User: A binder has to make a protein surface give up its water, covering greasy groups while finding partners for the polar ones it buries. How does that play out on the bacterial small ribosomal subunit protein bS16, at a site that mixes hydrophobic and charged side chains across helices, strands and loops?

The target sequence: MALRIRLQRHGSVHNPMYRVVVAESTASRDGKFVENLGLYNPRPRGKDVATQINLERADYWLGVGALPTDTVKSVLKKARASQAK

The starting minibinder: QNSASFSPEERKNMLEALAHFARKGQFKKMRKLQRKLGSSDEFADLIVVFSKFMLGKISKEEAKREVERIYKKNPKNKDVRDRYEFIMEYVSQ

Model: We can follow it step by step, comparing each variant with the template, meaning the best design so far. All structures and binding effects here are computed predictions, with no experimental measurements behind them.

User: I'm thinking about S to N at position 51 and D to E at position 79 of the binder. The starting design has no reliable pose to show what either touches. Worth it?

Model: Probably, yes. A gain in binding is predicted, and both changes enter the template. N51, in binder helix 3, rests against target G63 and hydrogen bonds to its backbone, while E79, in helix 5, only grazes target M1. Glycine leaves its backbone accessible, which plausibly suits an amide, though this step cannot divide the credit.

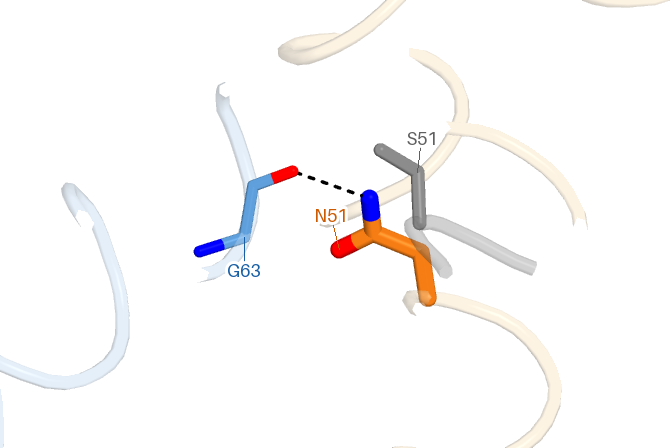
S to N at position 51 beside target G63, with the old side chain gray, the new one orange and target residues blue. Each close-up shows one of several predicted models, with close polar atoms joined by dashes; a bond that most other predictions lack is treated as absent in the text.

User: What's the likely effect of K to R at position 12 with N to S at position 51? K12, in helix 1, lies against target M1, and N51 holds that backbone bond.

Model: Likely a loss in binding, so the template stays. The variant cannot be placed reliably on the target. Serine may be too short to reach G63, but the arginine's share is unknown.

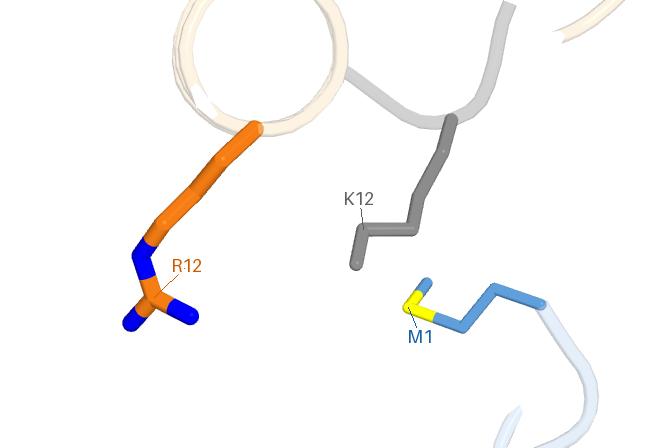
K to R at position 12 near target M1, overlaid on the template's pose.

User: In helix 5, E89 forms a salt bridge with target K73, and Y90 brushes target D59 and R80. True or false: E to T at position 89 with Y to D at position 90 would outperform the template.

Model: False, it is predicted to underperform. No dependable pose emerges. Threonine cannot supply the charge for K73, and aspartate might repel D59, so either change could be responsible.

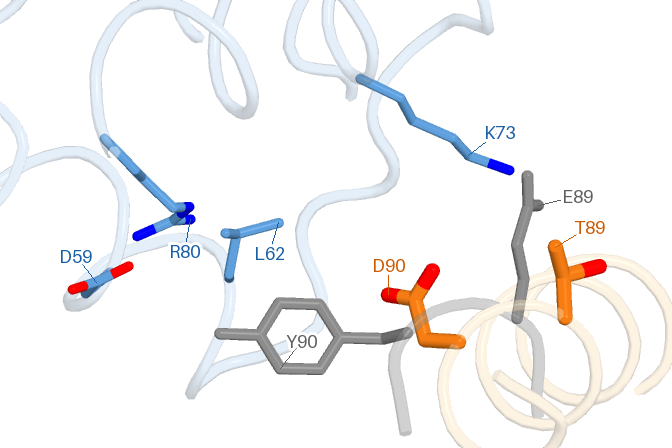
E to T at position 89 and Y to D at position 90, with target D59, L62, K73 and R80.

User: If we make N to H at position 51 and D to F at position 82, do we lose affinity? N51 bonds to target G63, and D82, in helix 5, sits against target L67.

Model: Yes, predicted affinity falls sharply, and the binding arrangement becomes uncertain. Both new rings are bulkier than what they replace and may crowd the interface, but their effects cannot be separated.

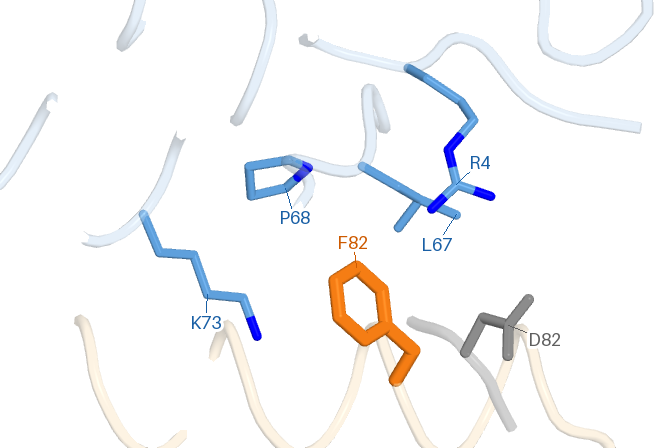
D to F at position 82, with target R4, L67, P68 and K73.

User: M54, in helix 3, lightly touches target D59 and G63. Is M to R at position 54 worth it?

Model: Not for binding; no real change is expected, and the template keeps methionine. The arginine hydrogen bonds to the backbone of D59 and the pose shifts: binder A19 moves from target V64 to Y60, and binder R83 settles against target L67. The gains and costs of rearranging may cancel.

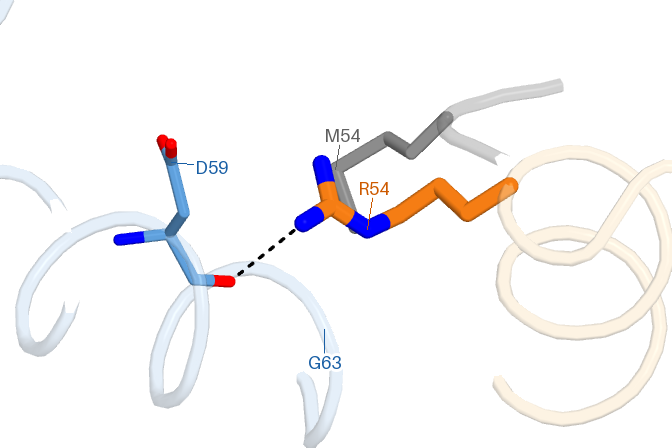
M to R at position 54, with target D59 and G63.

User: What's the likely effect of N to S at position 51 alone, replacing the amide that bonds to target G63?

Model: Likely a large loss in binding, with no trustworthy pose. This isolates N51 as important. Serine can also hydrogen bond, so the inference is that asparagine's reach and geometry matter more than polarity alone.

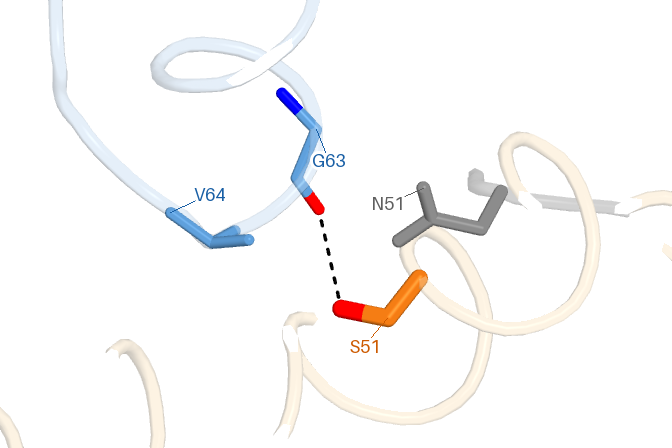
N to S at position 51, with target G63 and V64.

User: F86, in helix 5, nestles against target L62, L67 and P68. True or false: F to H at position 86 would beat the template.

Model: False, it is predicted to bind far worse, and its placement is unresolved. Histidine keeps a ring, but a smaller and more polar one, probably a poor match for two leucines and a proline.

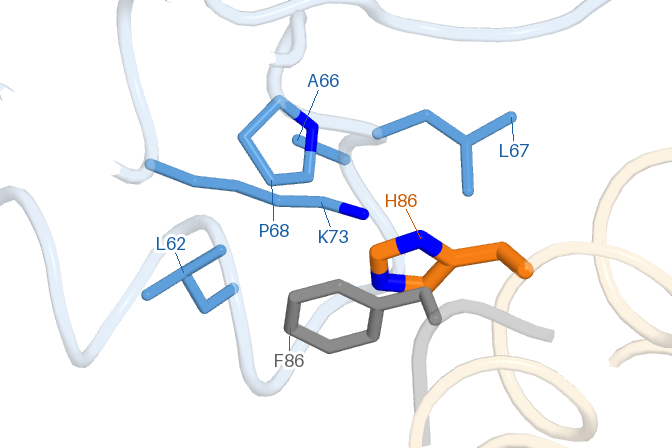
F to H at position 86, with target L62, A66, L67, P68 and K73.

User: If we make I to L at position 47, do we lose affinity? I47, in helix 3, just skims target G63 and V64.

Model: No, we are predicted to gain it, and L47 joins the template. It packs against target V64 and G65. Binder L18 also meets V64, A19 trades V64 for target Y60, and binder R83 loses a hydrogen bond to the backbone of target L62. Moving the side chain's branch outward seems to let the same volume fit more snugly.

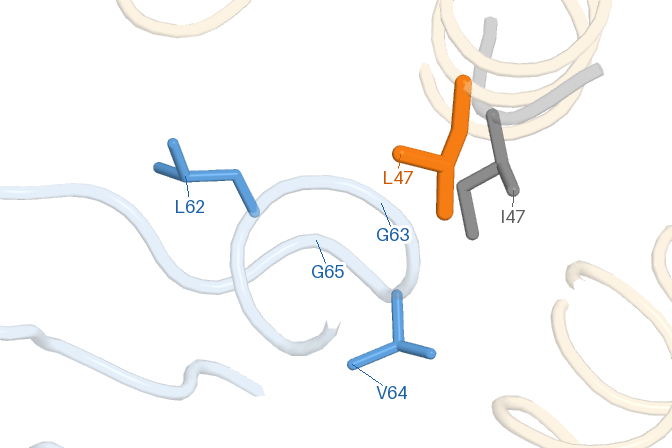
I to L at position 47, with target L62, G63, V64 and G65.

User: How about F to R at position 86 with E to K at position 89? F86 covers the target's leucine and proline patch, and E89 pairs with target K73. Worth it?

Model: Probably not; binding is predicted to fall steeply. There is no reliable pose to inspect, but both changes look unfavorable: one brings a charge to a hydrophobic patch, and the other points lysine toward lysine.

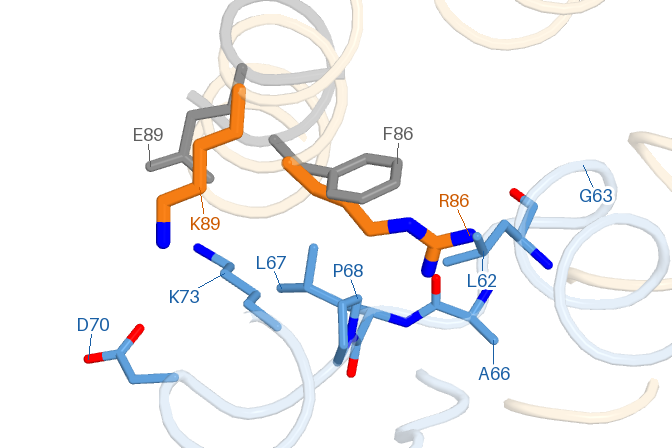
F to R at position 86 and E to K at position 89, overlaid on the template's pose near target L62, L67, P68 and K73.

User: R23, in helix 1, leans on target Y60. What's the likely effect of R to K at position 23?

Model: Likely no real change in binding, so R23 stays. The lysine makes no lasting contact with the target, which suggests that this position's contact with Y60 contributes little.

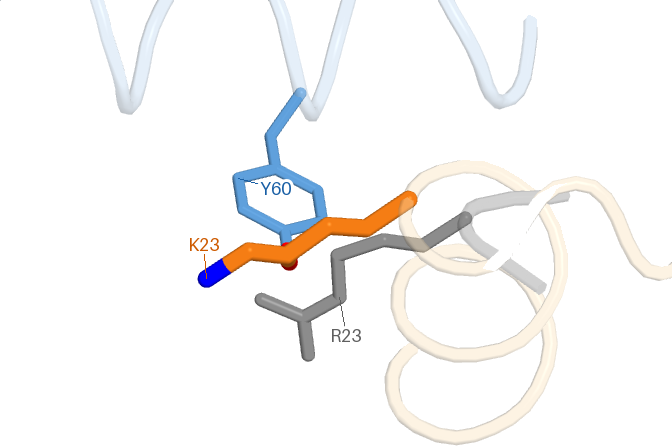
R to K at position 23, with target Y60.

User: True or false: L to M at position 18 with Y to H at position 90 would outperform the template. L18, in helix 1, contacts target V64, while Y90 grazes target D59, L62 and R80.

Model: False, the two are predicted to tie, and neither change is kept. M18 still covers V64, H90 brushes R80, and binder L15 picks up target W61. Methionine apparently does leucine's job, and the tyrosine's light contacts seem dispensable.

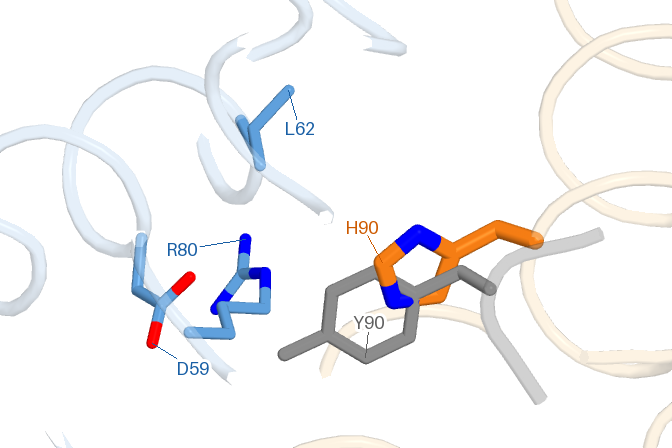
Y to H at position 90, with target D59, L62 and R80.

User: F50, in helix 3, lies across target L62 and G63. If we make F to S at position 50, do we lose affinity?

Model: Yes, computed affinity drops a long way, and no convincing pose remains. A small hydroxyl side chain presumably cannot replace the broad nonpolar cover that the ring gives L62.

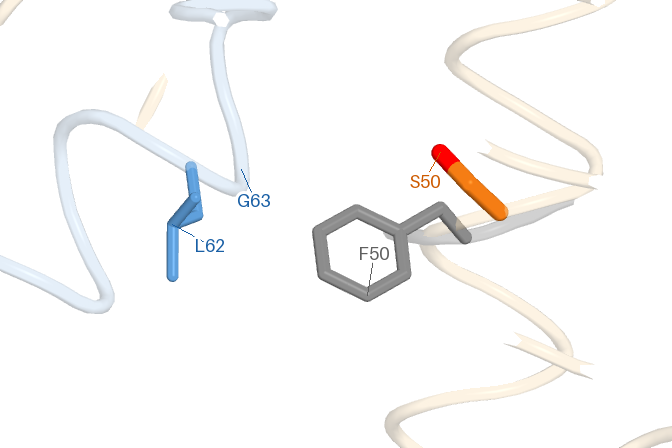
F to S at position 50, with target L62 and G63.

User: I'm considering N to A at position 51 with D to S at position 82, where the old residues meet target G63 and L67 respectively. Worth it?

Model: Probably not; a large fall in binding is predicted, with the pose left uncertain. Alanine's side chain cannot hydrogen bond to G63, which fits the other replacements of N51, although losing D82 may also matter.

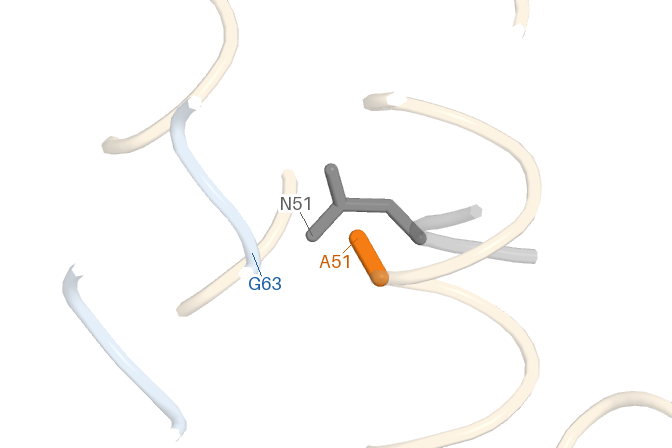
N to A at position 51, with target G63.

User: What's the likely effect of E to Q at position 89 with Y to R at position 90? E89 bridges to target K73, and Y90 skims target D59, L62 and R80.

Model: Likely a loss in binding. Q89 gives up the bridge and only grazes target K77. R90 forms a salt bridge with D59 but sits near the like charge of R80, and binder L15 gains target W61. The new pairing may not repay the lost one plus the repulsion.

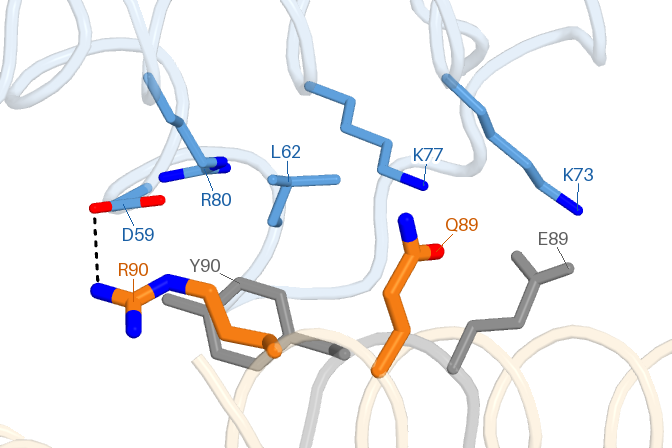
E to Q at position 89 and Y to R at position 90, with target D59, L62, K73, K77 and R80.

User: L15, in helix 1, rests on target M1 and L3, and M54 brushes target D59 and G63. True or false: L to I at position 15 with M to R at position 54 would outperform the template.

Model: True, it is predicted to bind better, and both changes carry forward. I15 meets target M1, W61 and V64. R54 lies against D59, bonding to its backbone and forming a salt bridge. Binder F86 adds target K73, while F50 loses G63. Arginine alone ties on an earlier template, so the gain may come from isoleucine or from a setting that now lets arginine pair with D59.

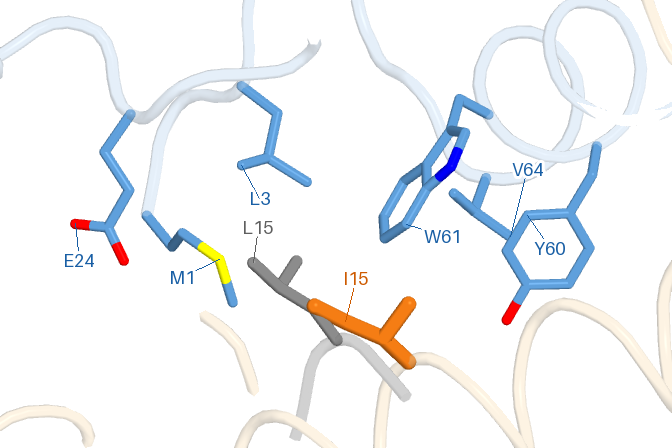
L to I at position 15, with target M1, L3, E24, Y60, W61 and V64.

User: If we make S to H at position 39, do we lose affinity? S39 sits in a binder loop, without any persistent target contact.

Model: No, a gain is predicted, and H39 enters the template. It touches target V64 only lightly, while binder F43 gains packing against target G65 and binder R83 loses its packing there. These small shifts do not clearly explain the gain.

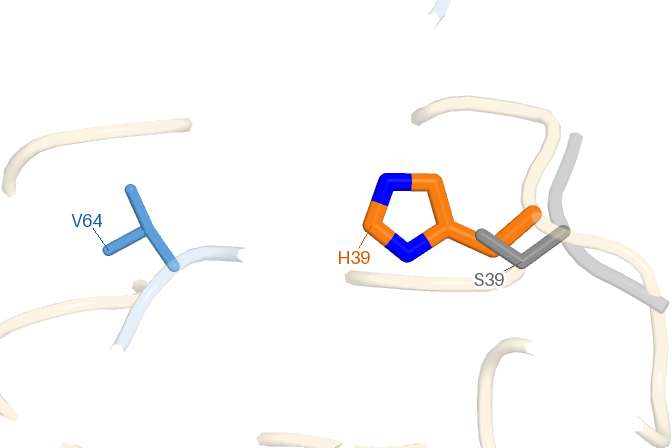
S to H at position 39, with target V64.

User: R54 engages both the backbone and the charge of target D59. Is R to L at position 54 worth it?

Model: Probably not; binding is predicted to fall heavily, so arginine stays. L54 merely brushes target G63, and binder F43 loses target G65, although I15 gains contact with target M1. Leucine can make neither polar bond to D59, the likely cost here. Since methionine ties with arginine earlier, the value of those bonds probably depends on the surrounding design.

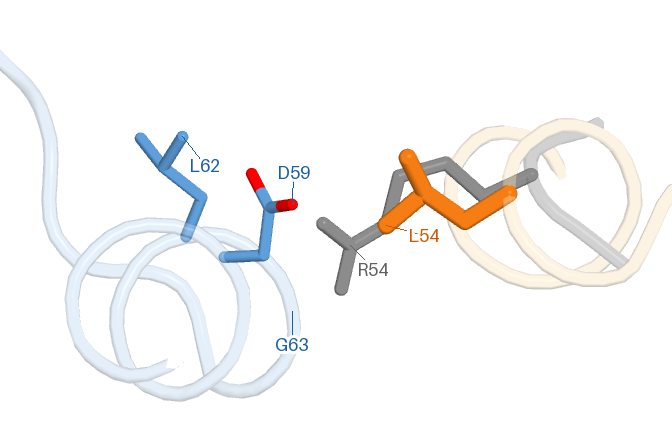
R to L at position 54, with target D59, L62 and G63.

User: Which design comes out best overall?

Model: The template carrying I15, H39, L47, N51, R54 and E79. It is predicted to bind far better than the start, with a confidently modelled interface.

Its sequence: QNSASFSPEERKNMIEALAHFARKGQFKKMRKLQRKLGHSDEFADLLVVFNKFRLGKISKEEAKREVERIYKKNPKNKEVRDRYEFIMEYVSQ

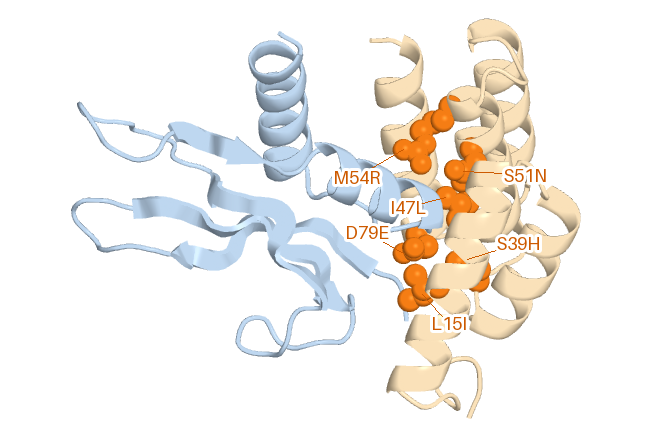
The whole final complex, with the target pale blue, the binder pale orange and side chains that differ from the start as orange spheres.

User: So what does this target want from a binder?

Model: The predictions favor hydrophobic cover for the target's stretch from Y60 to P68. Binder F50 and F86 supply large nonpolar rings, both on target L62, with F86 also reaching L67 and P68. Aliphatic side chains at binder positions 15, 18 and 47 gather around target V64, while binder A19 meets target Y60 and binder F43 meets target G65.

They also favor well-placed polar partners: asparagine at 51 for the backbone of target G63, arginine at 54 for target D59 in this setting, and probably glutamate at 89 for target K73, though that position never changes alone. Binder R11 pairs with target E24, and binder R83 bonds to the backbone of target G65 despite the nearby like charge of target R4, but neither is varied.

Positions 18, 23 and 90 appear to tolerate similar residues. The predictions weigh against polar replacements for F50 or F86, replacing N51, leucine at 54, and removing or reversing the negative charge at 89.